# Nanobody mutations against the ribosomal processing cysteine protease Prp

Target, Prp from Eubacteriales: MTKITYTEGGVIFSGHADNPIVCHAISAISQMVANYVADNNWGSVLLADGYLEIRDVNEKYCGNDLFKAMSKALEDIEEEYPGNVKIEYR

Starting nanobody, numbered sequentially rather than by an antibody scheme: EVQLVESGGGLVQAGGSLRLSCAASGFIEGMFAATWYRQAPGKEREWVAAIYIFDITKYADSVKGRFTISRDNSKNTVYLQMNSLKPEDTAVYYCNVQLRLPGEPSSEYWGQGTQVTVSS

Predicted complex (target, then binder):
């Protein structure tokens, strides 16, 4: 199961989904957003095995369309595959 | 010290609207999440709506489509727009916010509550 945790400064992706289609879909979304954030210096990214954290996102950018699109896509995946994905808010 | 000031409650006829505000007083580094709860006499406190990072919003089924949570970080204020009010919405409404004071880790703070009364 992939756990997606929204934090005060970003989002954490941890674990893995048993369904490889779900795992790849989440990886594509999370890596695209993480790369965009890092490339534009909107925040920082921490990578480790089975762990991706986007953190310290500047409040100025938190309401923009990139994060809105990300959150919508992740919610749609959770709705379709609830045993593979869990979204939490911290 | 920071205090939350809730306002916007009152008496309204069924079908009417109210807008609640929850403003943090004092200097804060940020307001990261906010939740509205309500408690009617003789009932347990009920979760109503929440707003998180990236302006992600969640609503209880009983208010979905009628209530809208929002915030204005430049004013350190969270809002609850309540439309199409019903007598069942009568309660004391409380805000709970996660915010950070300078030099401190983030913490939860509660407002004192504001009364909403919906008459038929």
């Amino acid at each position: 199961m992939t756990k997606i945790t929204y934090t005060e400064g970003g989002v954490i992706f941890s674990g893995h989904a048993d369904n490889p289609i779900v795992c790849h879909a989440i990886s594509a979304i999370s890596q695209m957003v993480a790369n965009y954030v890092a490339d534009n210096n909107w925040g920082s990214v921490l990578l480790a095995d089975g762990y991706l954290e986007i953190r310290d996102v500047n409040e100025k950018y938190c309401g923009n369309d990139l994060f809105k699109a990300m959150s919508k896509a992740l919610e749609d995946i959770e709705e379709e595959y609830p045993g593979n994905v869990k979204i939490e808010y911290r | 010290e920071v205090q939350l000031v809730e306002s916007g409650g009152g008496l309204v006829q069924a079908g009417g609207s109210l807008r609640l505000s929850c403003a943090a007083s004092g200097f804060i580094e940020g307001m990261f999440a906010a939740t509205w709860y309500r408690q009617a006499p003789g009932k347990e406190r009920e979760w109503v709506a929440a707003i998180y990072i990236f302006d992600i919003t969640k609503y209880a089924d009983s208010v979905k489509g009628r209530f809208t949570i929002s915030r204005d970080n430049s004013k350190n204020t969270v809002y609850l727009q309540m439309n199409s009010l019903k007598p069942e919405d009568t309660a004391v409404y409380y805000c709970n916010v996660q915010l950070r004071l300078p030099g401190e880790p983030s913490s939860e703070y509660w407002g004192q509550g504001t009364q909403v009364t919906v008459s038929s």

All structures and binding outcomes here are computer predictions, not measurements.

## Trial 1: F32Y and I53T

The binder's Phe32 (CDR1) rests against target Glu8, and its Ile53 (CDR2) against target Tyr6, Gly9, Gly10 and Cys62. What happens when both gain a hydroxyl?

Prediction: The variant binds more weakly, so the starting design remains the current lead. Tyr32 touches target Glu8 and Gly9, Thr53 hydrogen-bonds to the backbone of Thr7 and Gly9, and binder Met31 gains a backbone hydrogen bond to Glu59. These bonds may not repay position 53's lost packing against Tyr6, Gly10 and Cys62.

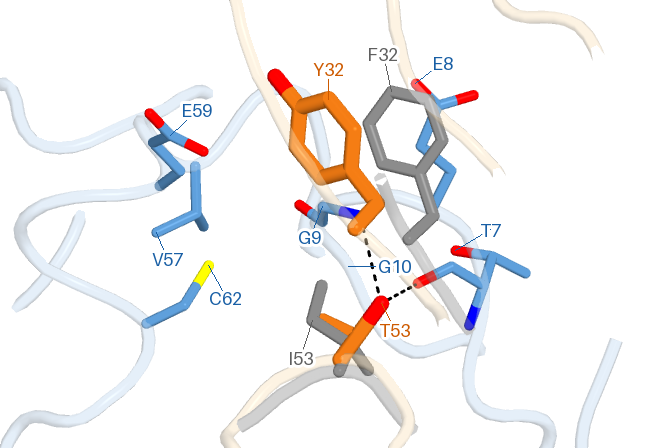
F32Y and I53T near target Thr7, Glu8, Gly9 and Cys62, with old side chains gray, new ones orange and target residues blue. The close-ups each come from a single predicted structure, whose polar contacts are dashed; the text goes by what most predictions agree on, which may be fewer bonds.

## Trial 2: I53S and F54V

Next to binder Ile53, Phe54 nestles among target Tyr6, Gly10, Val11, Val57, Cys62, Phe67 and Met70. Can both side chains be smaller?

Prediction: Affinity decreases sharply, and no reliable complex emerges. Serine and valine probably leave this largely hydrophobic patch underfilled.

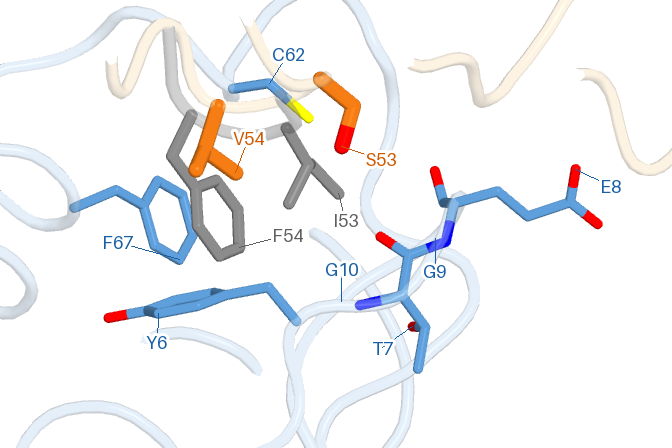
I53S and F54V, overlaid on the lead's pose, near target Tyr6, Cys62 and Phe67.

## Trial 3: Y52F and K58F

In CDR2, Tyr52 and Lys58 both lie against target Tyr89. Lys58 also hydrogen-bonds to it and forms a salt bridge with target Glu75. How does phenylalanine fare at both sites?

Prediction: The pair is severely damaging and leaves the binder's placement uncertain. Phenylalanine cannot make lysine's polar bonds, though the missing tyrosine hydroxyl may also matter.

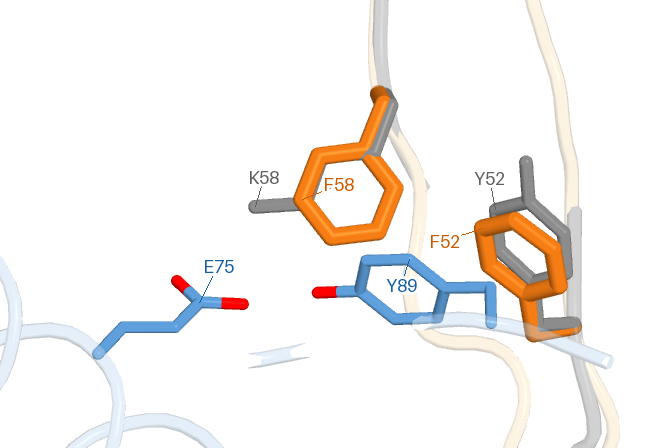
Y52F and K58F, overlaid on the lead's pose, beside target Glu75 and Tyr89.

## Trial 4: Y52R and S106A

Binder Tyr52 leans on target Tyr89, while Ser106 in CDR3 hydrogen-bonds to target Glu8. What do arginine and alanine do here?

Prediction: Binding is much weaker, with no dependable model of the complex. Losing either the aromatic ring or the serine hydroxyl could be responsible.

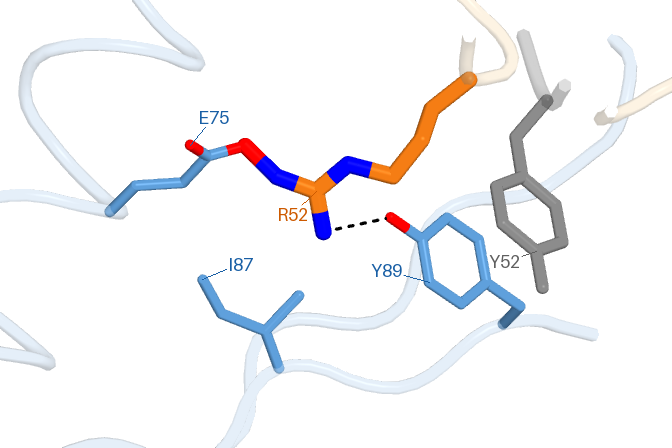
Y52R with target Glu75, Ile87 and Tyr89.

## Trial 5: F32N and F54Y

Binder Phe32 touches target Glu8, and Phe54 occupies the hydrophobic patch around target Val11, Phe67 and Met70. What follows if both become more polar?

Prediction: Affinity falls steeply, and the docking is unresolved. A hydroxyl at 54 may be costly to bury, and asparagine offers Glu8 less surface than a ring.

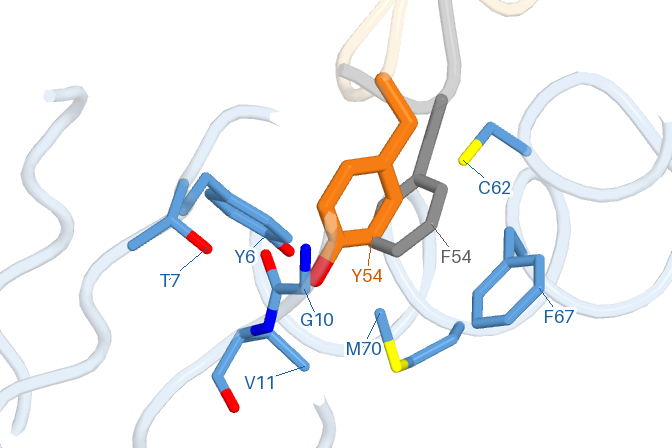
F54Y among target Tyr6, Val11, Phe67 and Met70.

## Trial 6: I53R and S106V

Binder Ile53 sits against the target's Gly9–Gly10 loop, and Ser106 bonds to neighboring Glu8. Do arginine and valine suit this loop?

Prediction: They are highly damaging, and no trustworthy arrangement is found. Arginine may be too long and charged for the site, while valine cannot supply serine's hydrogen bond.

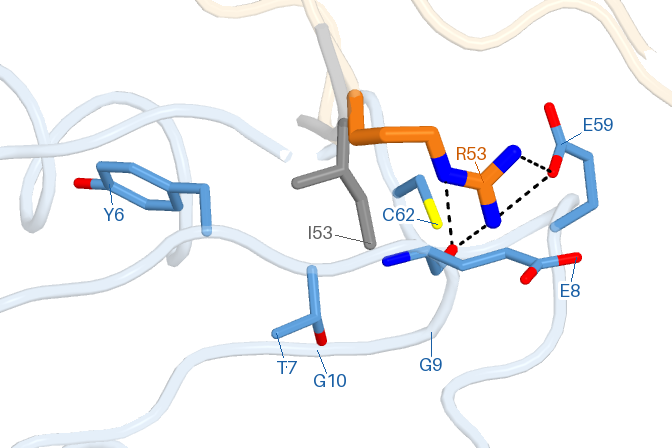
I53R near target Tyr6, Glu8, Gly9 and Cys62.

## Trial 7: F54K and K58S

Binder Phe54 fills the patch by target Phe67, and Lys58 engages target Glu75 and Tyr89. What if 54 gains a charge and 58 loses one?

Prediction: The variant binds far more weakly, without a settled orientation. It likely pays both for placing a charge among nonpolar groups and for losing the salt bridge.

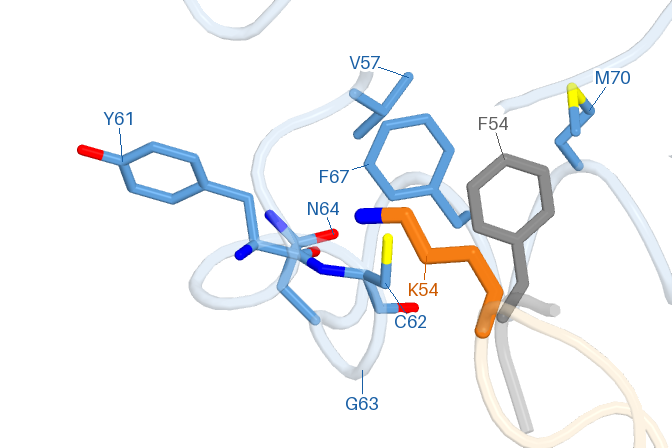
F54K, overlaid on the lead's pose, near target Val57, Cys62, Phe67 and Met70.

## Trial 8: G30R and T57I

Neither Gly30 in CDR1 nor Thr57 in CDR2 makes lasting contact with the target. What do larger side chains bring?

Prediction: Affinity increases, and this variant becomes the current lead. Arg30 hydrogen-bonds to the backbone of target Val57 and lies along Glu59, while binder Ile57 stays uninvolved. Binder Ile53 loses touch with target Gly10, and binder Arg100 gives up a salt bridge to Glu8. Arginine's reach toward an acidic surface plausibly explains the gain, although neither mutation is tested alone.

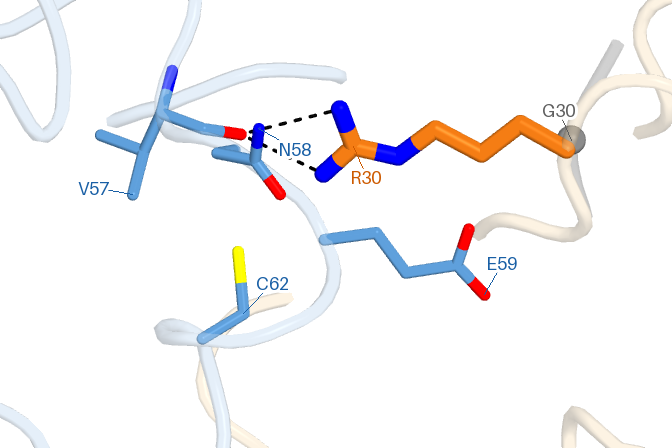
G30R beside target Val57, Asn58 and Glu59.

## Trial 9: D55I and S106N

In the lead, now carrying G30R and T57I, Asp55 (CDR2) grazes target Cys62 and Gly63, and Ser106 bonds to target Glu8. Can isoleucine and asparagine stand in?

Prediction: The pair is strongly damaging, and the complex cannot be modelled with confidence. Asp55 might help shape its loop, or asparagine might fit Glu8 poorly; the contacts do not settle it.

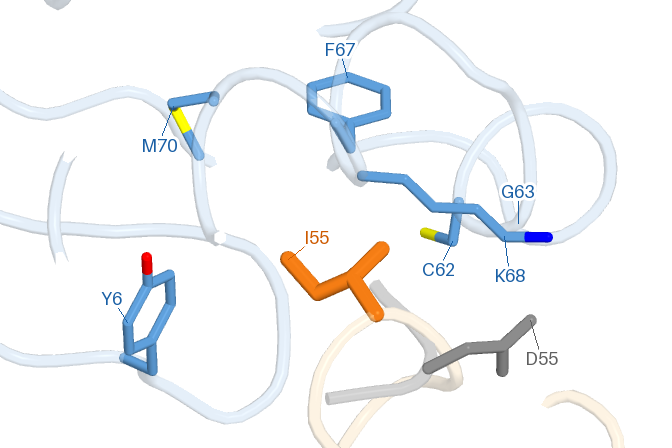
D55I, overlaid on the lead's pose, near target Cys62, Gly63 and Phe67.

## Trial 10: R30N and I53D

Binder Arg30 reaches target Val57 and Glu59, while Ile53 contacts target Tyr6, Gly9 and Cys62. How do short polar replacements behave?

Prediction: Binding weakens greatly, with no clear docking geometry. Asparagine probably lacks arginine's reach, and aspartate trades nonpolar surface for negative charge near an already acidic region.

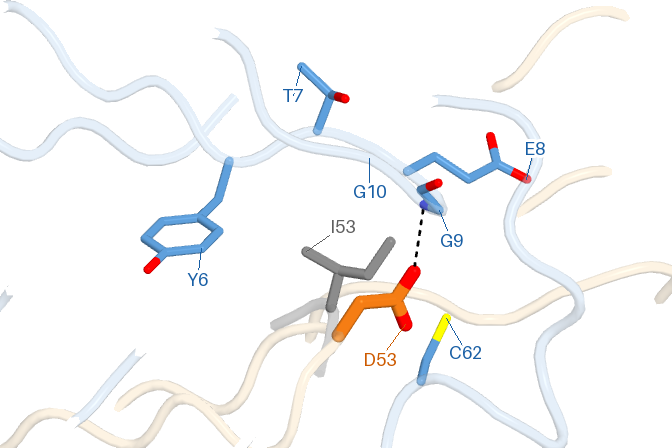
I53D near target Tyr6, Glu8, Gly9 and Cys62.

## Trial 11: F54Y and R100M

Binder Phe54 still sits by target Val11 and Met70, while Arg100 in CDR3 only brushes target Glu8. What comes of adding a hydroxyl to one and removing the other's charge?

Prediction: A large decrease in affinity follows, and the binder's position is indeterminate. Both variants containing Tyr54 fare badly, casting suspicion on its hydroxyl without isolating it.

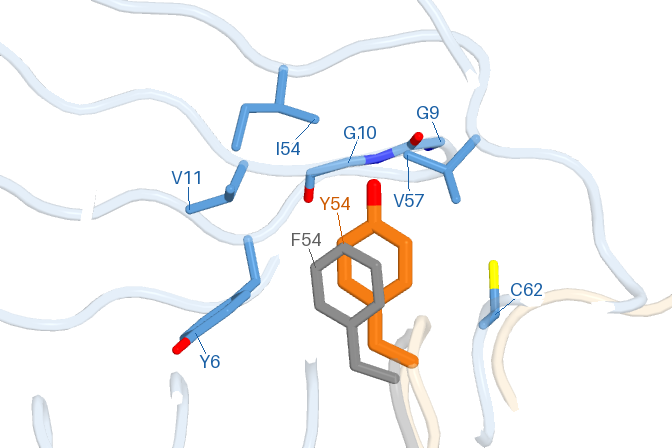
F54Y, overlaid on the lead's pose, among target Tyr6, Val11, Val57 and Cys62.

## Trial 12: F32V and I53L

Binder Phe32 meets target Glu8, and Ile53 meets target Tyr6, Gly9 and Cys62. Are other hydrophobic residues interchangeable with them?

Prediction: Binding is far weaker, and no convincing complex forms. Shape may matter as well as hydrophobicity, since valine is smaller than phenylalanine and leucine branches differently from isoleucine.

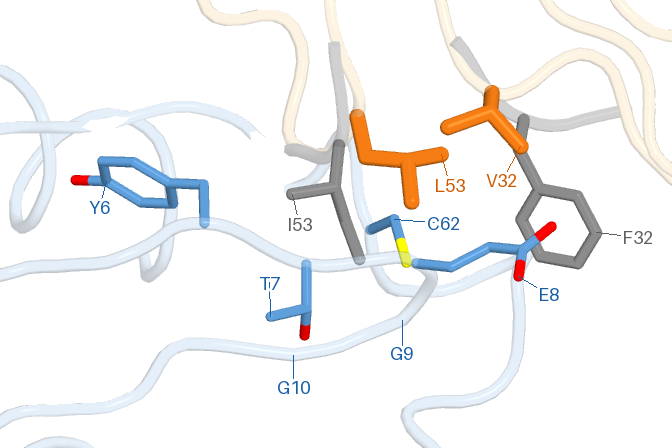
F32V and I53L near target Tyr6, Glu8, Gly9 and Cys62.

## Trial 13: R30K and I53F

Binder Arg30 bonds to the backbone of target Val57, and Ile53 lies between target Tyr6, Gly9 and Cys62. What do lysine and phenylalanine change?

Prediction: They do heavy damage, leaving the binding mode in doubt. Lysine keeps the charge but may miss arginine's hydrogen-bond geometry, and a ring at 53 may crowd the target loop.

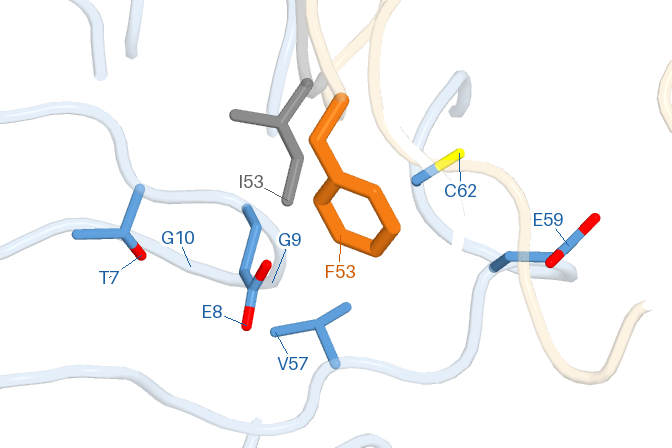
I53F near target Gly9, Gly10, Val57 and Cys62.

## Trial 14: M31A and F54M

Met31 in CDR1 has no persistent target contact, whereas binder Phe54 is surrounded by the hydrophobic patch. Will alanine and methionine serve?

Prediction: Affinity drops substantially, with no credible placement. Flexible methionine may fill the patch less well than a flat ring, though Met31 could have an indirect role.

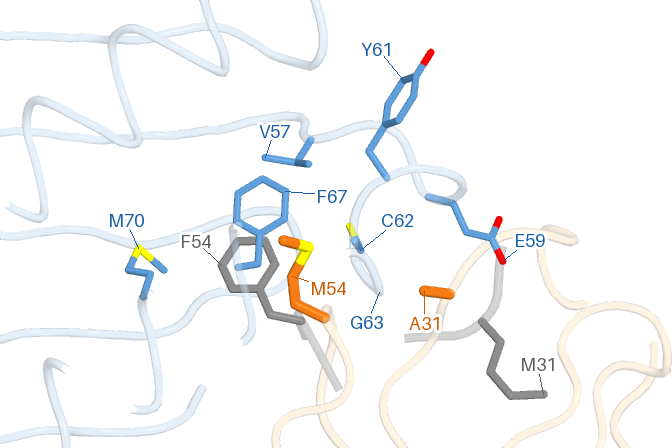
M31A and F54M, overlaid on the lead's pose, near target Glu59, Cys62, Phe67 and Met70.

## Trial 15: F32K and D55S

Binder Phe32 rests on target Glu8, and Asp55 skims target Cys62 and Gly63. What is the effect of making the binder more positive at both sites?

Prediction: It binds much more weakly, and its orientation is unclear. A charge near Glu8 may not replace the ring's packing, or Asp55 may matter structurally.

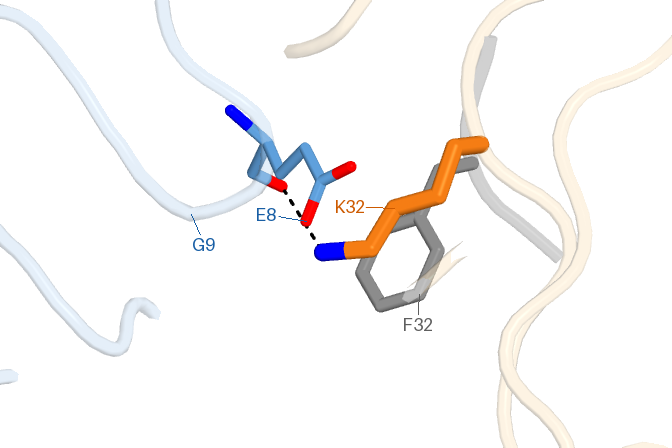
F32K beside target Glu8 and Gly9.

## Trial 16: Q98R and E108D

In CDR3, Gln98 makes only glancing contact with target Glu8, and Glu108 has no stable target partner. What happens with arginine and aspartate?

Prediction: The pair is advantageous and is carried forward in the current lead. Arg98 forms a salt bridge with target Glu8, while Asp108 remains outside the interface. Restoring a charged partner for Glu8 is the likeliest reason, though Asp108 could contribute indirectly.

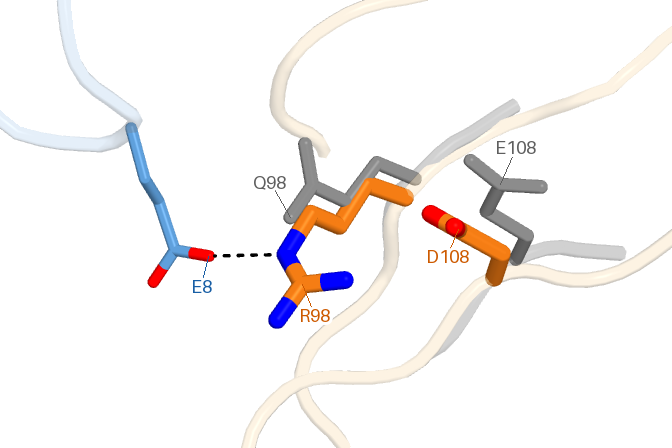
Q98R and E108D with target Glu8.

## Trial 17: R30F and Y52F

In the updated lead, Arg30 engages target Val57 and Glu59, and Tyr52 contacts target Tyr89. How does phenylalanine compare at each?

Prediction: Affinity decreases greatly. Phe30 still touches Glu59 and Phe52 still touches Tyr89, but the bond to Val57 disappears, as does one between binder framework residue Asn73 and Glu59. Those lost polar links may account for the decline.

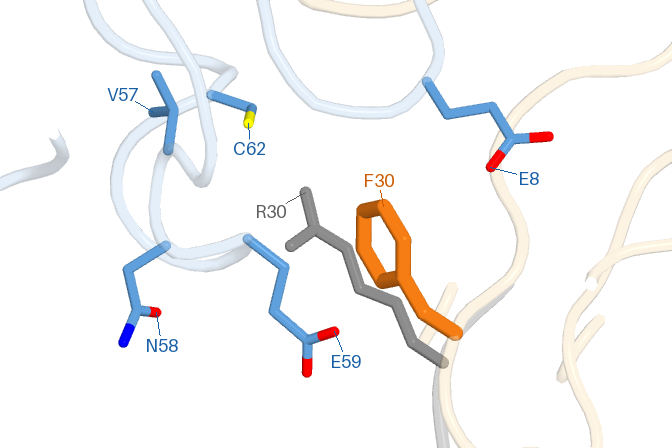
R30F near target Val57, Asn58 and Glu59.

## Trial 18: Y52F and I53L

Binder Tyr52 abuts target Tyr89, and Ile53 abuts target Tyr6, Gly9 and Cys62. Are conservative swaps tolerated?

Prediction: These are very damaging. Phe52 keeps its Tyr89 contact, while Leu53 touches Gly9, Gly10 and Cys62 but leaves Tyr6. That loss may matter, yet such modest contact changes do not fully explain so large an effect.

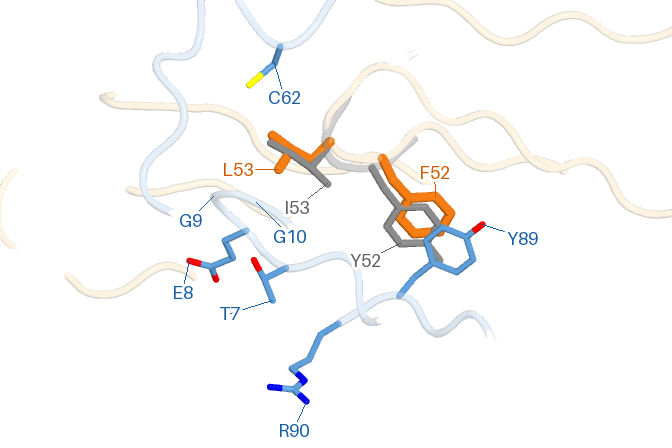
Y52F and I53L near target Gly9, Gly10, Cys62 and Tyr89.

## Trial 19: I53E and I56L

Binder Ile53 and Ile56, both in CDR2, share target Tyr6. Ile53 also meets Gly9 and Cys62, and Ile56 meets Ser71 and Tyr89. What do glutamate and leucine do?

Prediction: Binding is weaker, and the lead is retained. Glu53 bonds to the target's Gly9 backbone and touches Cys62, while Leu56 contacts Tyr6, Glu75 and Ile87. Binder Phe54 gains Gly9 and backbone hydrogen bonds with Cys62 and Ser71 but loses Val11, and binder Asn73 loses its bond to Glu59. CDR2 seems to reseat, giving up packing that the new bonds do not replace.

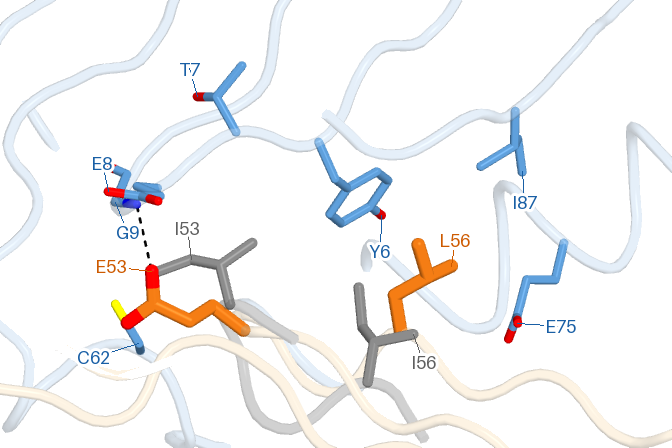
I53E and I56L near target Tyr6, Gly9, Cys62, Glu75 and Ile87.

## The final design

The best design, from trial 16, carries G30R, T57I, Q98R and E108D. It is predicted to bind far more tightly than the start, with moderate confidence in the modelled interface.

Final sequence: EVQLVESGGGLVQAGGSLRLSCAASGFIERMFAATWYRQAPGKEREWVAAIYIFDIIKYADSVKGRFTISRDNSKNTVYLQMNSLKPEDTAVYYCNVRLRLPGEPSSDYWGQGTQVTVSS

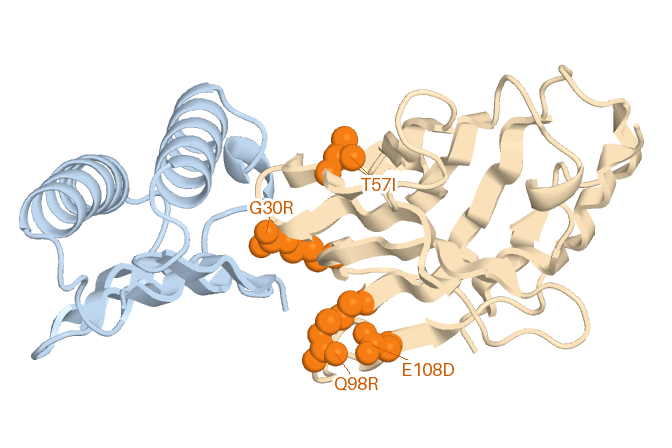
The final complex, with the target pale blue, the binder pale orange and the G30R, T57I, Q98R and E108D side chains as orange spheres.

## What does this target want from a binder?

The predictions favor a hydrophobic CDR2 core: Phe54 in the patch around target Val11, Phe67 and Met70, Ile53 and Ile56 against target Tyr6, and Tyr52 against target Tyr89. Around it, they favor positive or hydrogen-bonding partners for the target's glutamates. Binder Lys58 pairs with Glu75, Arg98 and Ser106 bond to Glu8 with Phe32 alongside, and Arg30 and Asn73 engage Glu59, with Arg30 also reaching the Val57 backbone.

Because mutations come in pairs, individual effects remain inferences. Still, the predictions argue against changing the shape or polarity of positions 52 to 54, removing the ring at 32, or trading core packing for hydrogen bonds. They favor keeping that core and adding long, positive side chains at underused positions near the acidic rim.